# Reading a helical interface on Tubby C 2

A phenylalanine on a loop rich in leucine and lysine is the landmark of this site on Tubby C 2, a protein from Oscillospiraceae. The binder was an 80-residue helical minibinder.

Target sequence: MKYQIKQKIFSIADGFKIKNDAGEDVYTVKSQLLSIGNKLKILDLSGSELCYIEQKLLKFMPEYKIIISGQEIATVKKKFSLLRNNFIINGNGGDFTVEGNYTGHEFKIKNGNTVVAVISKKFFSMSDTYGVEIDDGQDQIVGLALAIVIDMVCHDKK

Starting binder sequence: SYIEQRKEIQKQIKELFDEIQALYAAGEISDDVMEAAEERMDAIGDELDALFDAGEPYKEIKKVFKERMKEQKEFVKENQ

Backbone model:
Amino acid sequence: MKYQIKQKIFSIADGFKIKNDAGEDVYTVKSQLLSIGNKLKILDLSGSELCYIEQKLLKFMPEYKIIISGQEIATVKKKFSLLRNNFIINGNGGDFTVEGNYTGHEFKIKNGNTVVAVISKKFFSMSDTYGVEIDDGQDQIVGLALAIVIDMVCHDKK
Amino acid sequence: SYIEQRKEIQKQIKELFDEIQALYAAGEISDDVMEAAEERMDAIGDELDALFDAGEPYKEIKKVFKERMKEQKEFVKENQ
């Protein structure tokens, strides 16, 4: 499945719609961008919560937890590196790694050797979005949540 | 307010990390020590967040915070 996601999440006050490759709305992202900690929800179009994303407080680097059905399934944090930005994705669902250019929206999310998601601006011709292609055999909400959180961690200036 | 209290603690956590990062960039601490310092800082943040979430009095949270920051500074100094 291919999805369209708006760039510059920190510039959007109330949230945005996630669209499919035909430009149709498929999910709603609600956001509360706070000075001490950001909170986001991924909702279906009826308004039911599919995923909750919460920034962990009192951290020296940006760190977010991803919660589905009341269970923390992963955390995403930026690890210090003099050479490049590094991420640690800790979760009960697998050994997630990220390969590519995170700030340029040209990367892959893998679980072991399996590609879970591909993030690229080249999927769509719109300058204010990036595309996320999630393998049909993978959890679509987990893939979308990881892509959104990685984008937030990369562009969080707090 | 409790919001301002968390902000002040977060500011001091960030400042200590920046100091440790500067020592690492100067070659004064090893890769292994830098990694351990990051893990210790992460654990301090988790501990303090848990105390705030439990509704502990700020005076007690600040006491734990000061002790943990002192322990972190000593750890880094001992491994320079």

That phenylalanine, target F60, lay against binder I13, F17, E38, M41 and D42. Binder helix 1 also reached target I36 and L58, while helix 2 offered acidic side chains to target K56, K59, K77 and K79. Both helices met target F80.

All structures were modelled, and computation, not experiment, decided whether a change strengthened, weakened or maintained binding. Each candidate was made from and compared with the parent, the best design up to that point.

## Helix 2 beside the leucine pair

The first replacement, D49S, was computed to be neutral. Binder D49 had rested against target L57 and L58, which serine only grazed, and the salt bridge from binder D46 to target K56 disappeared. Neither contact seemed essential, and the parent was retained.

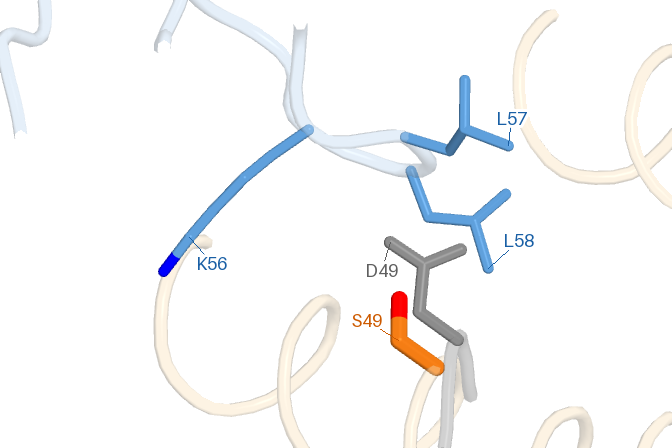
D49S near target K56, L57 and L58, with the old side chain gray, the new one orange and target residues blue. Dashes in these pictures mark polar contacts in a single prediction; the description keeps to bonds found in a majority of the models.

G45P was disfavored by the calculation. Binder G45 had only brushed target L58, and the proline candidate could not be placed reliably on the target. Proline lacks the backbone NH needed for helical hydrogen bonding, so it probably distorted helix 2. Glycine stayed.

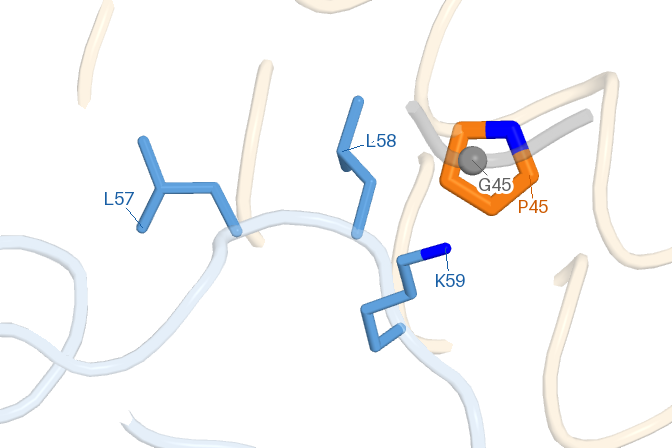
G45P beside target L57, L58 and K59.

D49E was predicted to stabilize the complex and became the parent. Glutamate made less contact with target L57 and L58 than aspartate had, so the contacts did not explain the gain. One possibility is that glutamate, which suits a helix better, steadied the binder while keeping a negative charge near the lysine-rich loop.

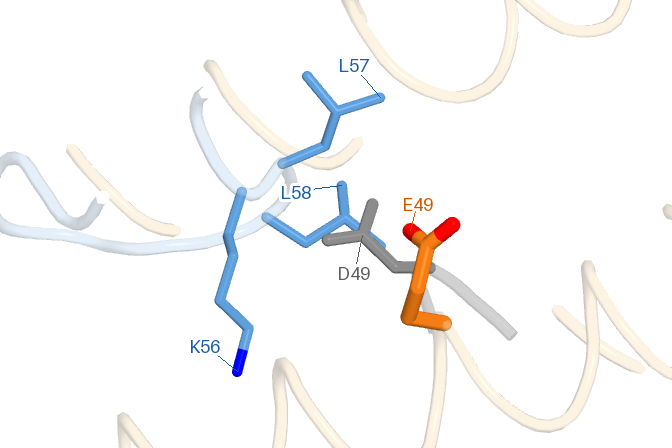
D49E with target K56, L57 and L58.

## The flanks of the site

The calculation strongly disfavored E35R. Binder E35 lay against target S81 in the parent and had paired with target K79 in the starting design. With arginine, no dependable binding arrangement emerged. Reversing a charge near a lysine might have contributed, but there was no trustworthy structure to confirm it. The candidate was dropped.

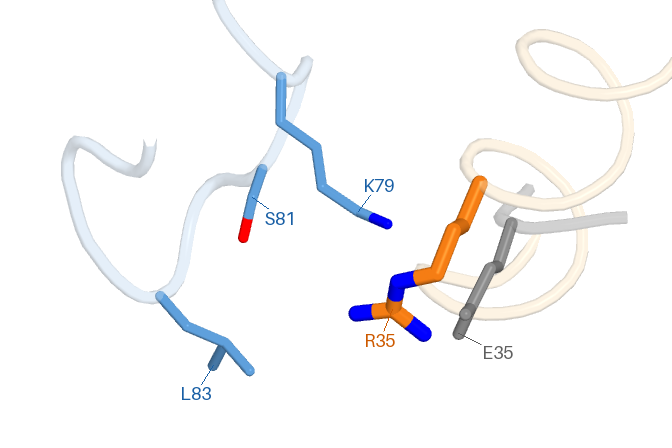
E35R near target K79, S81 and L83.

Q10K+F17L was computed to be highly unfavorable and was discarded. Binder Q10 had touched target L58, and binder F17 had covered target F60, M61 and F80; the candidate's position on the target was uncertain. Lysine added positive charge near a basic loop, and leucine offered less surface to the aromatic patch. Either or both could have been responsible.

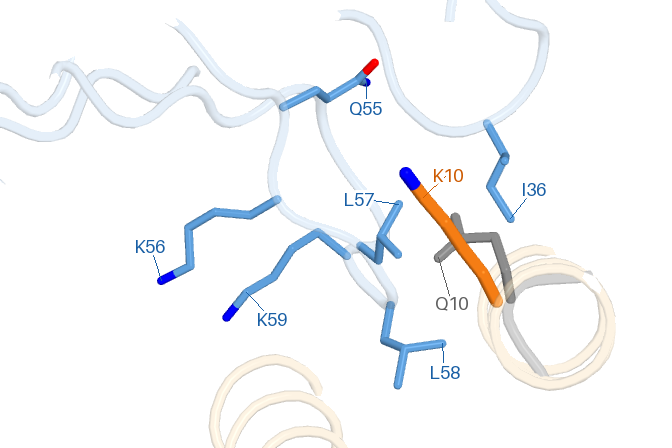
Q10K laid onto the parent's pose, near target I36, L57, L58 and K59.

E35R+F52L was favored by the calculation, and both replacements were carried forward. Binder R35 gave up the contact with target S81 and found no consistent partner. Binder L52 lay against target L57, where phenylalanine had met L58. Elsewhere, binder Q10 gained hydrogen bonds to the backbone of target I36 and L57, binder Y24 reached target L82, and the bridge from binder D46 to target K56 was lost.

Since E35R alone had fared badly on the same parent, F52L made the difference, at least alongside arginine. The smaller side chain may have let the loop settle closer to helix 1. Evidently, charge reversal at position 35 was not harmful in every setting.

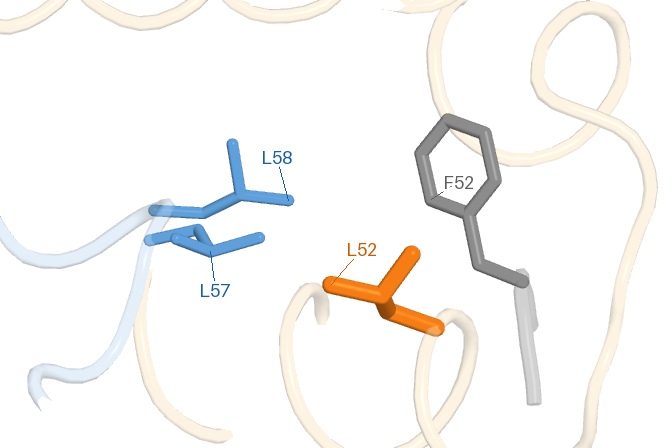
F52L beside target L57 and L58.

D31F was predicted to destabilize the complex severely and was not kept. Phenylalanine touched target L82, as aspartate had, but distant contacts shifted. Binder I3 gained target I36, and binder R6 gained target L58 and a hydrogen bond to the L57 backbone. Meanwhile, binder I9 and I13 lost target L58, and binder Q10 lost its bond to the I36 backbone. The added bulk may have tilted the binder, at the expense of central packing.

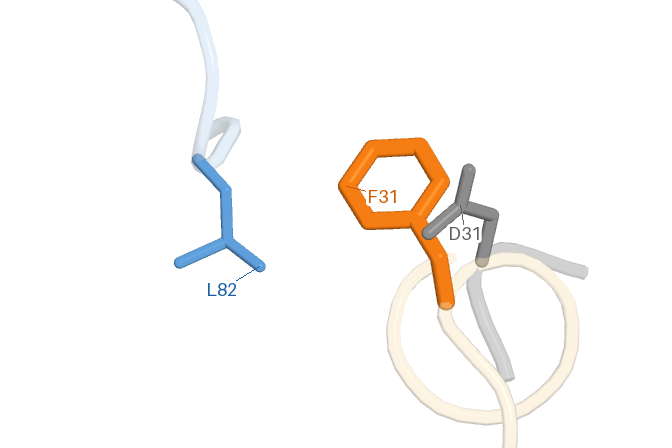
D31F next to target L82.

## Around the aromatic patch

E38W was computed to be favorable and gave the next parent. Binder E38 had lain against target F60, K79 and F80, with a hydrogen bond to the F80 backbone. Tryptophan gave up that bond but kept those neighbors and added target M61 and K78. Its broad ring probably suited a surface made of phenylalanines, methionine and the hydrocarbon stems of lysines.

The surrounding contacts also changed. Binder R35 now touched target F80 and binder I3 met target I36, while binder F17 and Q21 left target F80 and binder Y24 left target L82.

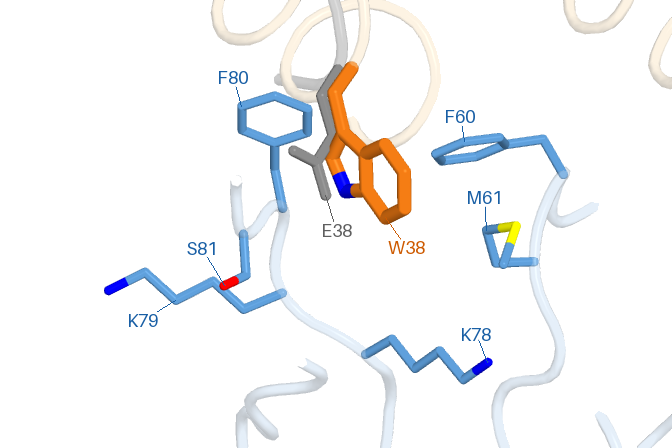
E38W among target F60, M61, K78, K79, F80 and S81.

The calculation was indifferent to A25D. Neither alanine nor aspartate at this helix 1 position had a lasting contact with the target, so the new charge presumably had nothing to act on. The parent was unchanged.

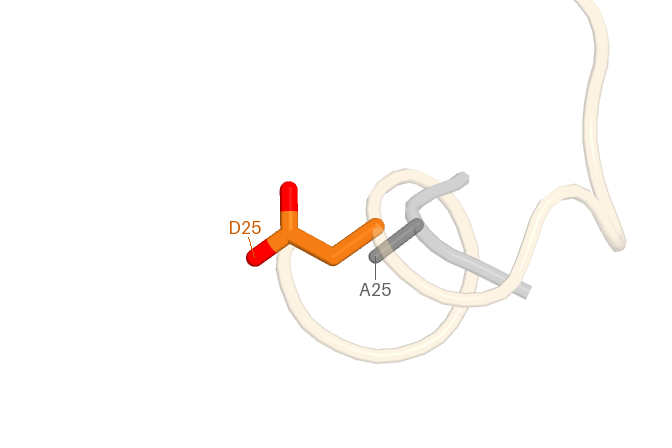
A25D, with no target residue close enough to be drawn.

## Facing the lysines

D42Q was strongly disfavored by the calculation. Binder D42 had formed salt bridges with target K59 and K77, as well as a backbone hydrogen bond with K59. The glutamine candidate yielded no convincing model of the complex. Removing the charge should have eased repulsion from nearby target E63, but the lysine pairings apparently mattered more. Aspartate was retained.

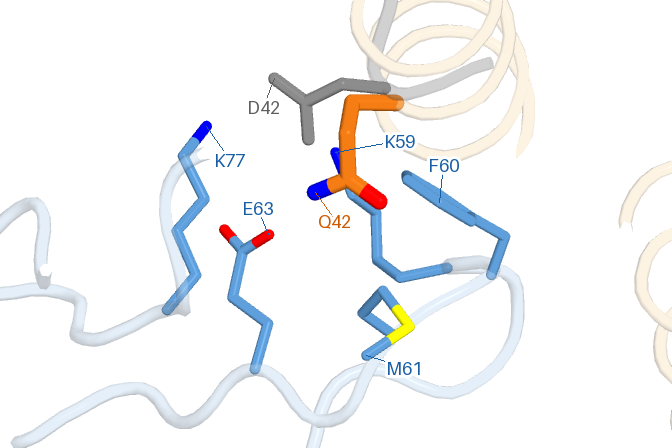
D42Q laid onto the parent's pose, near target K59, F60, E63 and K77.

D46W+D53Q was predicted to be very destabilizing and was set aside. Binder D46 had bridged to target K59, also close to E63, whereas binder D53 had only skimmed target K65. The candidate could not be positioned with any certainty. Trading a salt bridge for a bulky ring is the likelier cause, although the replacements were never separated.

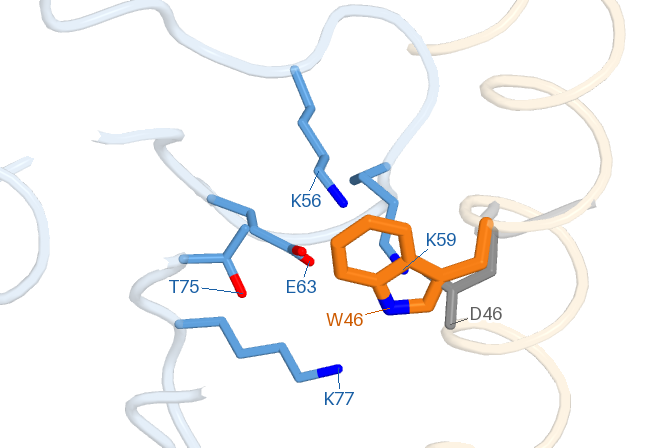
D46W laid onto the parent's pose, near target K56, K59, E63 and K77.

## Helix 1 and the rim

Y24I was computed to be highly unfavorable, so tyrosine stayed. Binder Y24 had made only glancing contact with target F80 and L82, yet the isoleucine candidate had no reliable placement. Those slight contacts did not account for so large an effect.

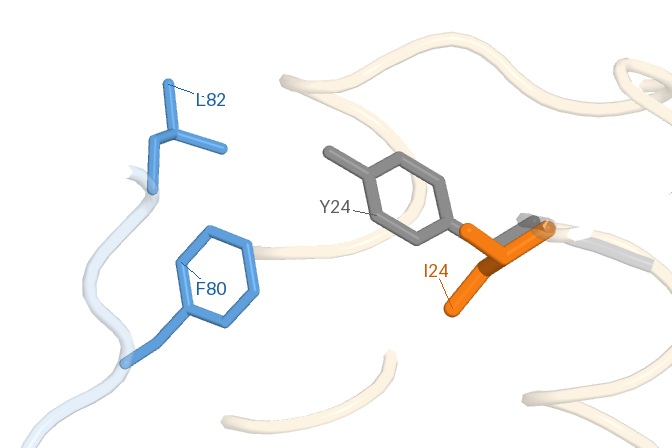
Y24I laid onto the parent's pose, near target F80 and L82.

The calculation favored R6L, which was carried forward. Binder R6 had lain against target I36 and L57; leucine kept I36 and exchanged L57 for L58. A compact nonpolar side chain plausibly fitted these aliphatic residues better, and it removed a positive charge from the neighborhood of a basic loop.

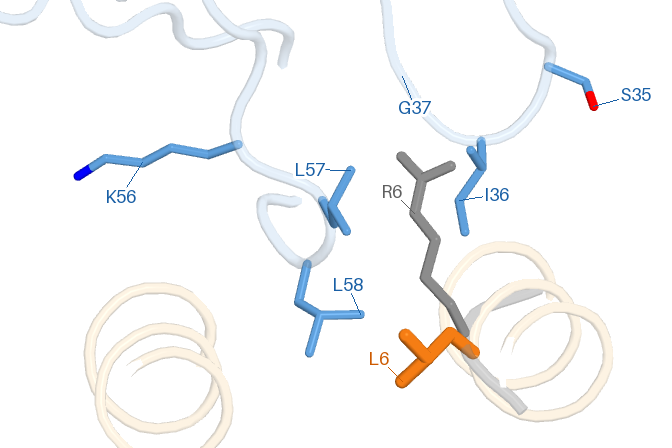
R6L with target S35, I36, L57 and L58.

L6R+Q10Y was predicted to destabilize the complex greatly and was rejected. The restored arginine touched target L57 instead of I36 and L58. Tyrosine still met target I36 but lacked the hydrogen bonds that binder Q10 had made to the I36 and L57 backbone. Binder I3 lost target I36 and binder L52 lost target L57, although binder E49 gained target L58. Arginine had already been the poorer choice at position 6, and losing the glutamine's bonds probably added to the cost, but Q10Y was not tried alone.

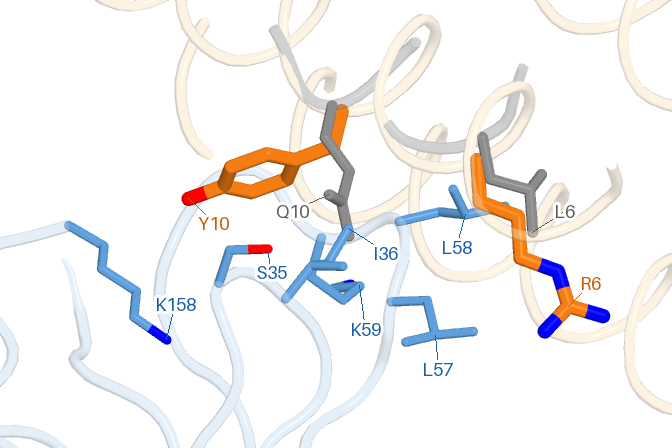
L6R+Q10Y near target S35, I36, L57 and L58.

L48Q, on helix 2, left the predicted stability essentially unchanged. Glutamine touched target L58 as leucine had, perhaps through its methylene groups, while binder D42 lost some packing against target K77. The parent kept its leucine.

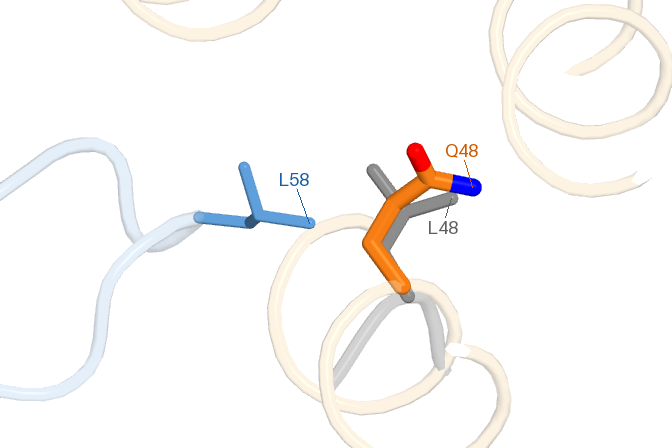
L48Q beside target L58.

Y24V was computed to be neutral and was not adopted. Valine lost the faint contacts of binder Y24 with target F80 and L82, and binder D42 again lost packing against target K77. The aromatic ring was therefore dispensable in this parent. Why the similar isoleucine had fared so badly, in an earlier parent, remained unexplained.

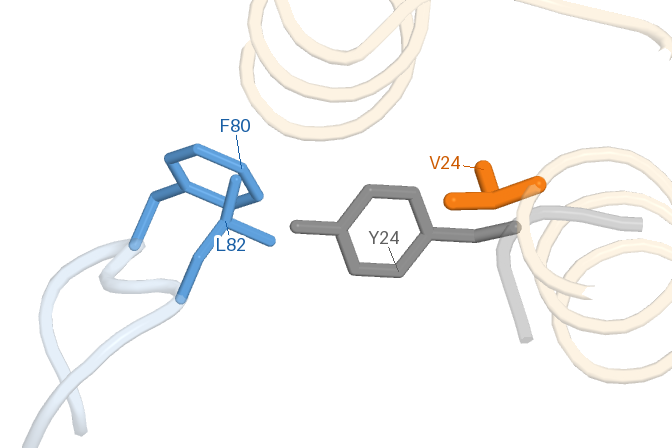
Y24V near target F80 and L82.

## The assembled interface

The best design carried R6L+E35R+E38W+D49E+F52L. It was predicted to bind far better than the starting design, with a confidently modelled interface.

Final binder sequence: SYIEQLKEIQKQIKELFDEIQALYAAGEISDDVMRAAWERMDAIGDELEALLDAGEPYKEIKKVFKERMKEQKEFVKENQ

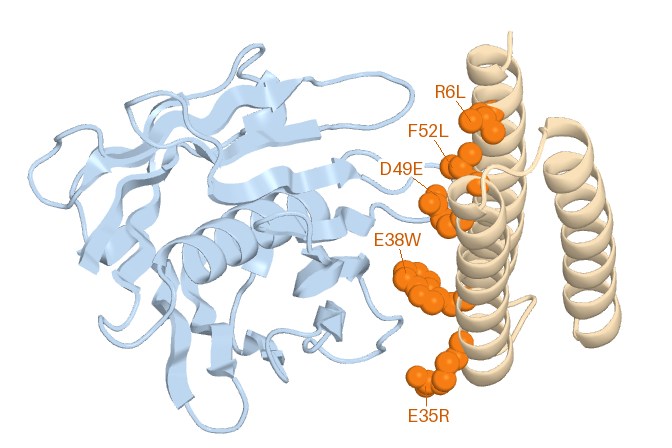
The final complex, with the target pale blue, the binder pale orange and side chains that differ from the start as orange spheres.

The predictions favored nonpolar cover on both sides of the site. Target I36, L57 and L58 were met by aliphatic binder residues: I3, L6, I9, I13, L48 and L52. Leucine was preferred at position 6 and, alongside R35, at 52, while 48 also accepted glutamine. Around target F60, M61 and F80, the calculation favored a large aromatic at binder position 38, supported by F17, M34 and M41.

The favored designs also kept specific polar partners. Binder Q10 hydrogen-bonded to the backbone of target I36 and L57, binder D42 bridged target K59 and K77, and binder D46 paired with target K59. Glutamate was preferred at binder position 49, where it finally lay against target K56 and K59 and bonded to the L57 and L58 backbone.

The predictions argued against neutralizing binder D42, placing proline at 45 or adding an aromatic at 31. They also disfavored the paired replacements that disturbed Q10, F17 or D46. Results at binder positions 24 and 35 varied with the side chain or its setting, so changes there are best judged within the whole design.